Stepwise changes to a nanobody designed against VirK

The target is the VirK protein of Caballeronia glathei.

Target sequence: MSCLCAAMPAQAAAQSISGYAQLESALTEGQDISVQVDLGRCTVADTGKPGPQLRGGTRIGTFLIPDNKYVAFTDVHPTLDAQNHPVTEYIRYQITPDGAVTVRTAFRSGSSDTATPRGVYNCAINQGIRLIPVNAR

Starting nanobody, numbered sequentially along the chain: QVQLVESGGGLVQPGGSLRLSCAASRSISGIFAMGWYRQAPGKERESVASHFRGGTKNYADSVKGRFTISRDNAKNTVYLQMNSLKPEDTAVYYCTTRRGYGPPTSWGQGTQVTVSS

The predicted pose of the binder on its target:
Amino acid sequence: MSCLCAAMPAQAAAQSISGYAQLESALTEGQDISVQVDLGRCTVADTGKPGPQLRGGTRIGTFLIPDNKYVAFTDVHPTLDAQNHPVTEYIRYQITPDGAVTVRTAFRSGSSDTATPRGVYNCAINQGIRLIPVNAR
Amino acid sequence: QVQLVESGGGLVQPGGSLRLSCAASRSISGIFAMGWYRQAPGKERESVASHFRGGTKNYADSVKGRFTISRDNAKNTVYLQMNSLKPEDTAVYYCTTRRGYGPPTSWGQGTQVTVSS
């Protein structure tokens, strides 16, 4: 006779943050947070249509919590625009206490002092955006 | 313009339950988020529960496990089931909509919930 105590192996599965207060506490306690993005589960802000089938990830590095009203952070990386010109992409995330997440993207060419907005997406915690605390290593 | 009318508030003893309803004047199936905020006397309004297009729900920590938000698109109605009520839940409760980022874009007139022995 064997006792199948299988519950122990599942305890370490990635535990996503379920809401704003949990995110704010994790950040102020110094936890490192992984961000998983699925724009297909978001909506395009100006049309309300589903976002593109695009998945990605980042980590929250530098963040701000202005006036305790929202969490903000940015991902910056080189990429190509639709015409294969090299650009820098800026992705700004804003997360508000109701669990809404706004994702704003913009491209900057190497010769420009300003970034051109590309897309704005309405997501939510656990709908297009997953926030996962990670162990320091 | 979306008009929102709340109902179901009232006086209830601690440990009791209430179900708030919010009837919308237009279809809610395309609205990005609907939710409930509350404001206790002398305090700022705070988010209580949100229901996002796509089915995801978010709750304030103080109400998790006790409150449940739901929506019925056929009736253009959003509900807040409030169980195990505490005196700290006493507030005016407002139904809201959000079209996207930024603050809620539509607000109901509010319904009073009072939890008192």

All structures here are predictions, and every binding outcome is inferred from them rather than measured.

Step 1 changes serine 50 to proline and arginine 53 to isoleucine, both in the nanobody's CDR2. Ser50 hydrogen-bonds to the backbone of target Asp98, and Arg53 to the backbone of target Gly48. The pair is predicted to be strongly deleterious, and the starting sequence remains the working design. No reliable binding pose emerges. Neither new side chain can donate a hydrogen bond, and proline may also distort the backbone, so either change could be responsible.

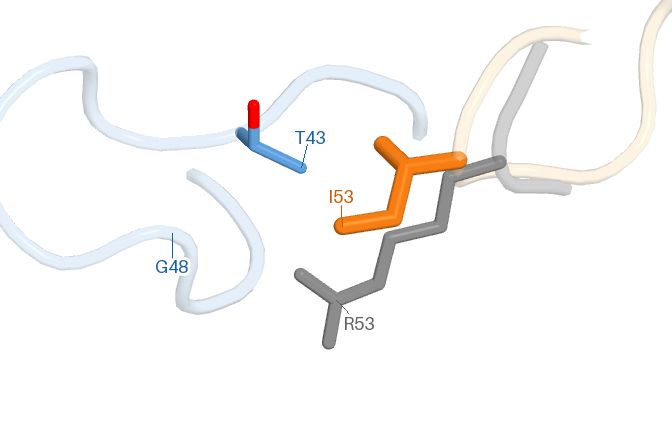
Arginine 53 to isoleucine near target Thr43 and Gly48, with the old side chain in gray, the new one in orange and target residues in blue. The close-ups each come from a single predicted structure, whose polar contacts are dashed; the text follows the consensus of the predictions, so the two can differ.

Step 2 changes lysine 57 to threonine, at a CDR2 position that makes no consistent contact with the target. This is expected to help, and Thr57 enters the working design. Threonine makes no steady contact either, but nearby binder residues gain some: Asn58 hydrogen-bonds to the backbone of target Ser18 and rests against target Asp98, while Asp61 meets target Ala21. The effect therefore appears indirect. Threonine favors an extended backbone and may hold its neighbors in a better position.

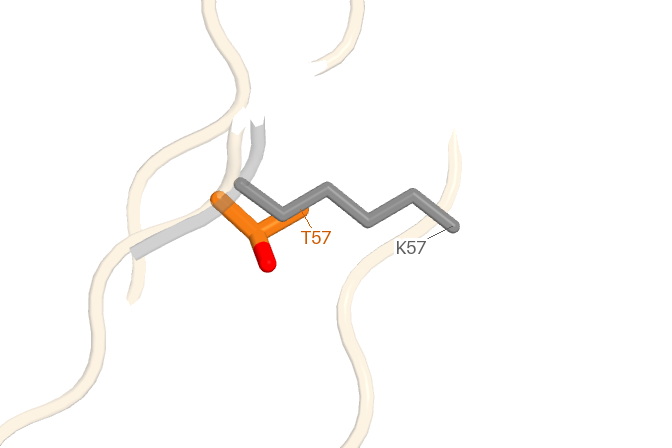
Lysine 57 to threonine, with no target residue close enough to be drawn.

Step 3 combines phenylalanine 52 to leucine with tyrosine 101 to isoleucine. Phe52, in CDR2, lies against target Gly99, Ala100 and Ala124, and Tyr101, in CDR3, against target Thr102. Together the changes are expected to hurt badly, and neither is kept. The variant cannot be placed on the target with confidence. Small strand residues such as glycine and alanine offer a shallow surface that suits a flat ring, which branched aliphatic side chains may cover poorly. The separate cost of each lost ring is unknown.

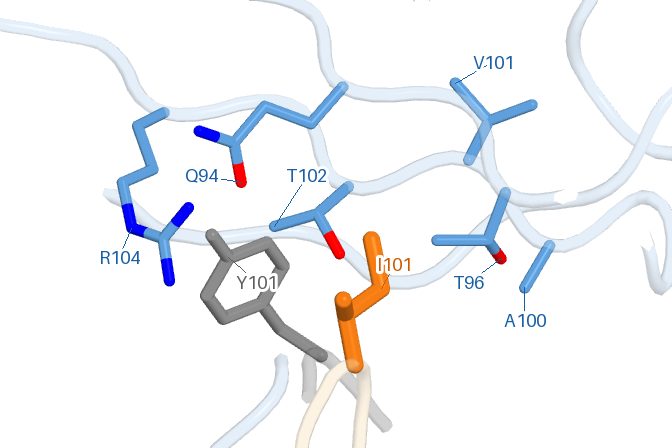
Tyrosine 101 to isoleucine, shown with target Gln94, Thr96, Ala100, Thr102 and Arg104.

Step 4 changes tyrosine 101 to tryptophan, again replacing the ring that rests on target Thr102. The prediction is neutral, so the working design retains tyrosine. Tryptophan keeps the Thr102 contact and extends to target Tyr70, Gln94 and Thr96. There seems to be room for a larger ring here, but the wider contact brings no clear predicted benefit.

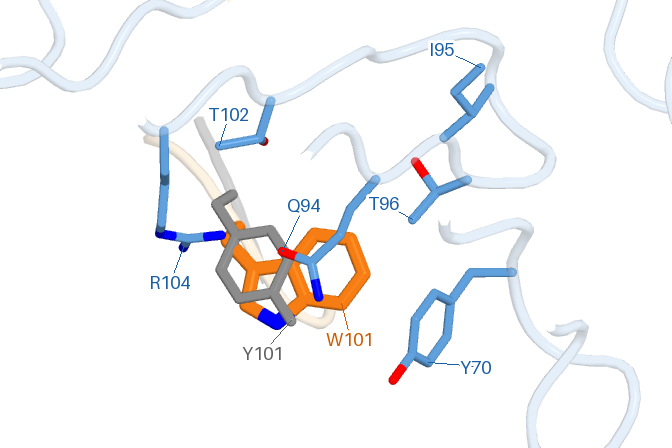
Tyrosine 101 to tryptophan, shown with target Tyr70, Gln94, Thr96, Thr102 and Arg104.

Step 5 pairs threonine 56 to proline with tyrosine 101 to histidine. Thr56, in CDR2, touches target Asn126 and Gln127 and hydrogen-bonds to the latter, while Tyr101 sits on target Thr102. The combination is predicted to be beneficial, and both changes are carried forward. Pro56 keeps the packing without the hydrogen bond. His101 stays on Thr102, and its backbone now bonds to target Asn122. Elsewhere, binder Asn58 trades its bond to target Ser18 for bonds to the backbone of target Tyr20 and Pro97, and binder Arg53 releases target Gly48. The interface may be settling into a closer fit, though the gain cannot be assigned to either change.

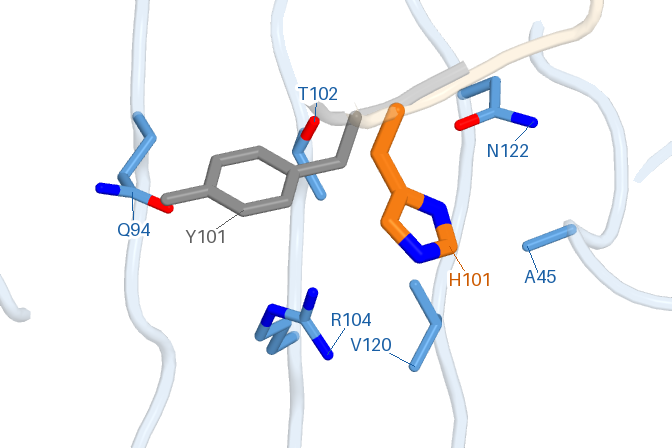
Tyrosine 101 to histidine, shown with target Gln94, Thr102, Arg104, Val120 and Asn122.

Step 6 changes phenylalanine 32 to leucine and asparagine 58 to aspartate. Phe32, in CDR1, covers target Asn122 and Cys123. Asn58 bonds to the backbone of target Tyr20 and Pro97 and lies against target Asp98 and Gly99. A strongly deleterious effect is predicted, and the working design stands. The variant has no dependable pose. Aspartate lacks the amide hydrogens of asparagine and would put a negative charge beside target Asp98, while leucine offers less flat surface than phenylalanine. Either could account for the loss.

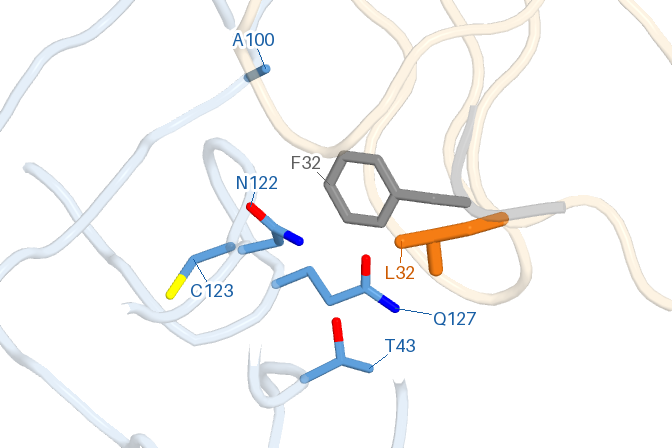
Phenylalanine 32 to leucine, laid onto the earlier design's pose, with target Thr43, Ala100, Asn122, Cys123 and Gln127.

Step 7 changes phenylalanine 52 to tryptophan and asparagine 58 to serine. In the working design, Phe52 spans target Asp98, Gly99, Ala100 and Ala124, and Asn58 links the backbone at target Tyr20 and Pro97. These changes are expected to hurt severely and are dropped. No convincing complex is predicted. Serine is probably too short to make the same link, and tryptophan may be too bulky for the space that phenylalanine fills.

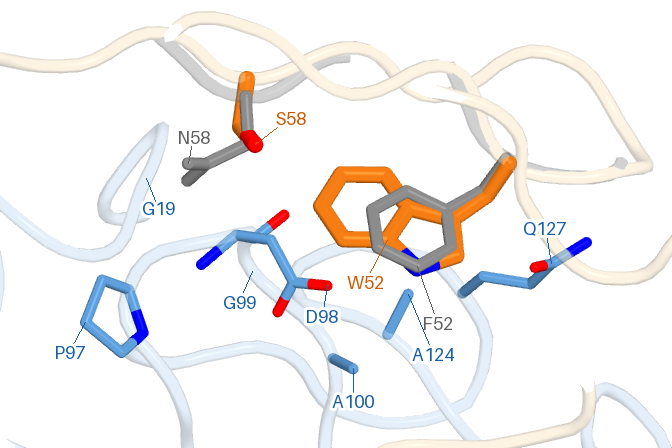
Phenylalanine 52 to tryptophan and asparagine 58 to serine, laid onto the earlier design's pose, with target Gly19, Pro97, Asp98, Gly99, Ala100 and Ala124.

Step 8 combines phenylalanine 52 to tryptophan with asparagine 58 to glycine, replacing the same ring over target Gly99 and Ala100 and the same amide between target Tyr20 and Pro97. This pair is also predicted to be highly deleterious and is set aside. The binding pose is again uncertain. Glycine removes the side-chain bonds altogether. Because tryptophan is accompanied by the loss of Asn58 in both variants, its own effect remains unresolved.

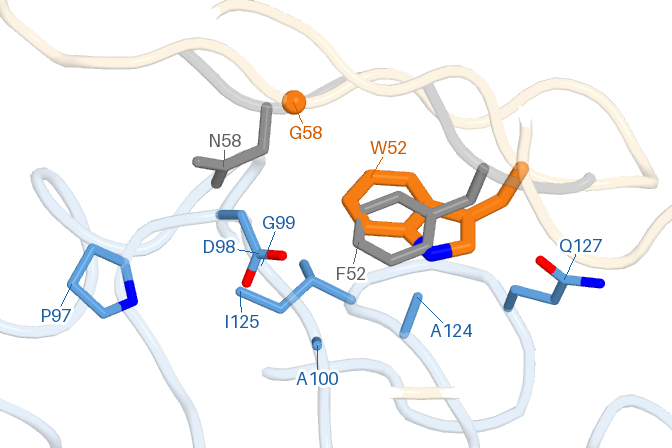
Phenylalanine 52 to tryptophan and asparagine 58 to glycine, shown with target Pro97, Asp98, Gly99, Ala100, Ala124 and Ile125.

Step 9 changes arginine 98 to lysine in CDR3. The binder's Arg98 forms a salt bridge with the target's Asp98 and a hydrogen bond with target Thr96. The change is predicted to be neutral, and arginine stays in the working design. Lysine preserves the salt bridge and packs against the aspartate but gives up the Thr96 bond, while binder Phe32 picks up a contact with target Ala100. The positive charge appears to matter more than the group that carries it.

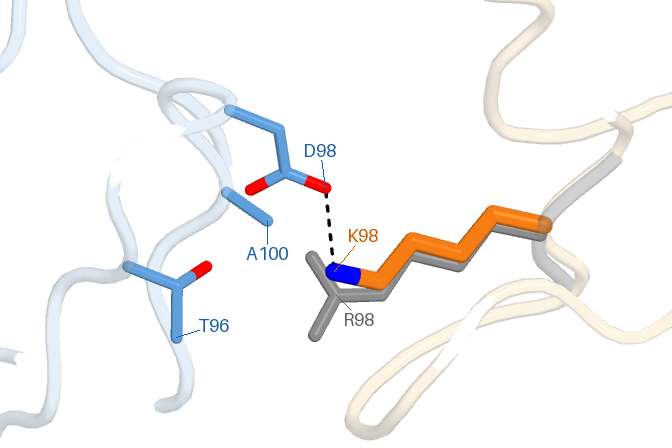
Arginine 98 to lysine, shown with target Thr96, Asp98 and Ala100.

Step 10 changes arginine 98 to tryptophan, at the same position that engages target Asp98 and Thr96. This is expected to hurt greatly and is not adopted. No trustworthy pose is found. Tryptophan cannot form the salt bridge, and its rigid bulk may crowd the site. Since lysine is tolerated, the result points to a need for a flexible, positively charged side chain.

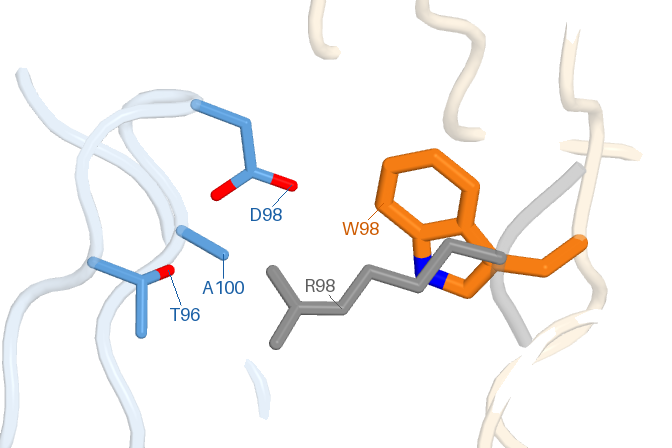
Arginine 98 to tryptophan, laid onto the earlier design's pose, with target Thr96, Asp98 and Ala100.

Step 11 changes asparagine 58 to arginine and tyrosine 59 to isoleucine. Asn58 holds the backbone of target Tyr20 and Pro97, whereas Tyr59 only grazes target Ala21. The predicted effect is strongly deleterious, leaving the working design as it is. The variant lacks a well-defined placement. Although arginine could in principle pair with target Asp98, it is probably too long for the space that asparagine occupies. Replacing Tyr59 may also disturb the nanobody's own packing.

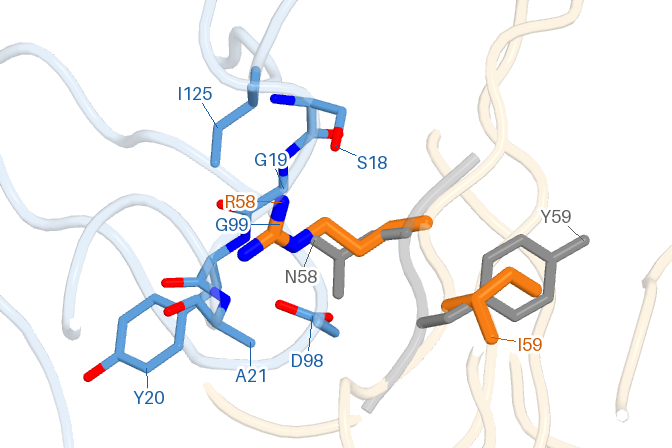
Asparagine 58 to arginine and tyrosine 59 to isoleucine, laid onto the earlier design's pose, with target Ser18, Gly19, Tyr20, Ala21, Asp98 and Gly99.

Step 12 changes asparagine 58 to valine alone, replacing the amide that bonds to target Tyr20 and Pro97 and lies on target Asp98 and Gly99. It is expected to hurt substantially, and Asn58 is retained. This single change is enough to leave the complex without a reliable pose. Valine is similar in size but cannot bond to the target's polar backbone through its side chain. Taken with the aspartate, serine, glycine and arginine variants, this suggests that the site needs both the length and the chemistry of asparagine, although those variants each carry a second change.

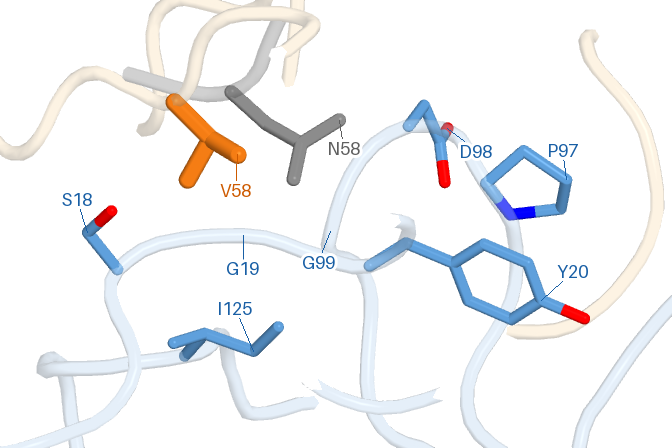
Asparagine 58 to valine, shown with target Ser18, Gly19, Tyr20, Pro97, Asp98 and Gly99.

Step 13 changes phenylalanine 32 to proline, at the CDR1 position resting on target Asn122 and Cys123. Proline is predicted to be very deleterious and is discarded. No credible pose remains. The likely cause is loss of the ring against the target strand, which would also fit the leucine variant, though proline may additionally reshape CDR1.

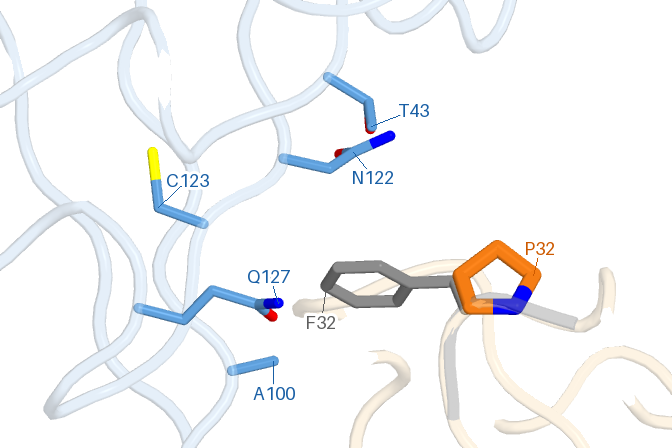
Phenylalanine 32 to proline, laid onto the earlier design's pose, with target Thr43, Ala100, Asn122, Cys123 and Gln127.

Step 14 changes proline 56 to alanine. Pro56 lies against the target loop at Asn126 and Gln127. The change is expected to help, and Ala56 joins the working design. Alanine packs against Gln127 and bonds to it through its backbone. The backbone of binder Gly55 also bonds to Gln127, and binder Arg53 regains its bond to target Gly48. Alanine restores the backbone NH that proline lacks and probably lets CDR2 turn toward the glutamine. This hints that proline is not the source of the gain in step 5.

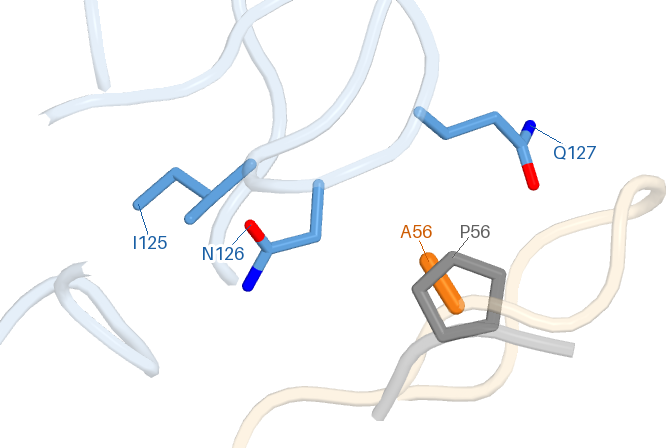
Proline 56 to alanine, shown with target Ile125, Asn126 and Gln127.

Step 15 changes serine 29 to alanine, at a CDR1 position with no persistent target contact. The outcome is predicted to be neutral, and serine is kept. Alanine likewise stays clear of the target, so the hydroxyl appears to contribute little to the modelled interface.

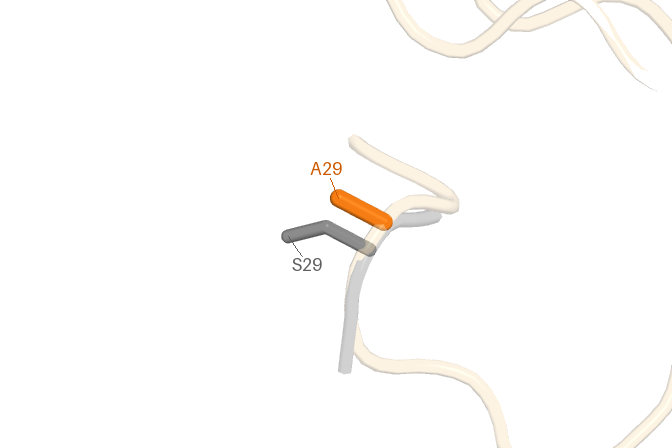
Serine 29 to alanine, with no target residue close enough to be drawn.

Step 16 combines arginine 53 to asparagine with arginine 98 to lysine. Arg53 bonds to the backbone of target Gly48, and binder Arg98 engages target Thr96 and Asp98. Together they are predicted to be beneficial, and both enter the working design. Asn53 now hydrogen-bonds to target Gln127, while binder Ala56 loses its contacts with that residue. Lys98 keeps the salt bridge without the Thr96 bond. Lysine alone is neutral in step 9, so the pairing of the Asn53 and Gln127 amides is a plausible source of the gain, but that comparison comes from an earlier design and asparagine is not tested alone.

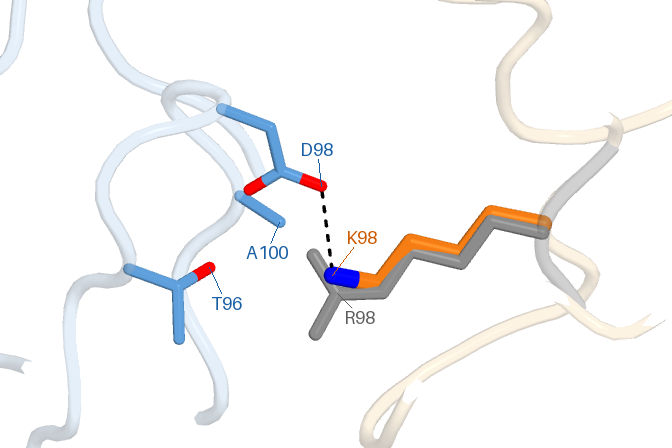
Arginine 98 to lysine, drawn beside target Thr96, Asp98 and Ala100.

The design from step 16 is the best overall. It carries Asn53, Ala56, Thr57, Lys98 and His101, has a confidently modelled interface, and is predicted to bind far better than the starting nanobody.

Final sequence: QVQLVESGGGLVQPGGSLRLSCAASRSISGIFAMGWYRQAPGKERESVASHFNGGATNYADSVKGRFTISRDNAKNTVYLQMNSLKPEDTAVYYCTTKRGHGPPTSWGQGTQVTVSS

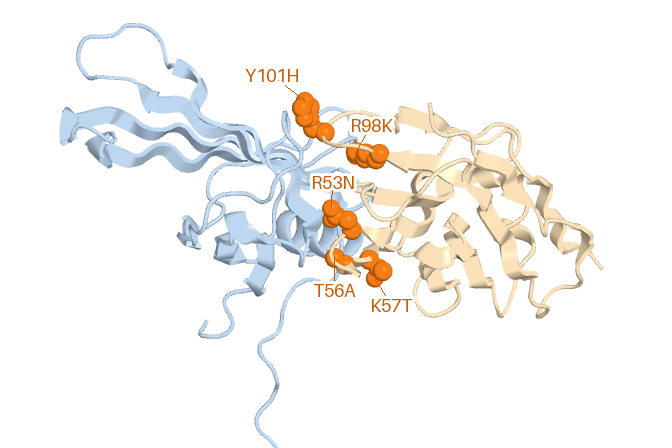
The whole final complex, with the target in pale blue, the binder in pale orange and the side chains that differ from the start as orange spheres.

The predictions favor a binder organized around the target loop at Pro97 and Asp98. Binder position 58 calls for asparagine, which links the backbone of target Tyr20 and Pro97, and position 98 for lysine or arginine to pair with target Asp98. Binder Ser50 bonds to that aspartate's backbone and Ser47 packs against it, while at the edge binder Asp61 and Lys64 meet target Ala21 and Ser18. On the target's strands, the models favor keeping binder Phe32 over Asn122 and Cys123, and binder Phe52 over Gly99, Ala100 and Ala124, although Phe52 is only ever changed in pairs. Position 101 accepts several rings against target Thr102, and in the final design histidine also bonds to target Arg104 and, through its backbone, to Asn122.

Around target Gln127, the predictions favor hydrogen bonds from binder Asn53 and the backbone of Gly54 and Gly55, with alanine rather than proline at 56 and a supporting threonine at 57. They argue against replacing Asn58, exchanging the positive charge at 98 for a bulky ring, or putting proline at 32, and they advise caution with proline at 50 and with aliphatic side chains in place of the interface rings.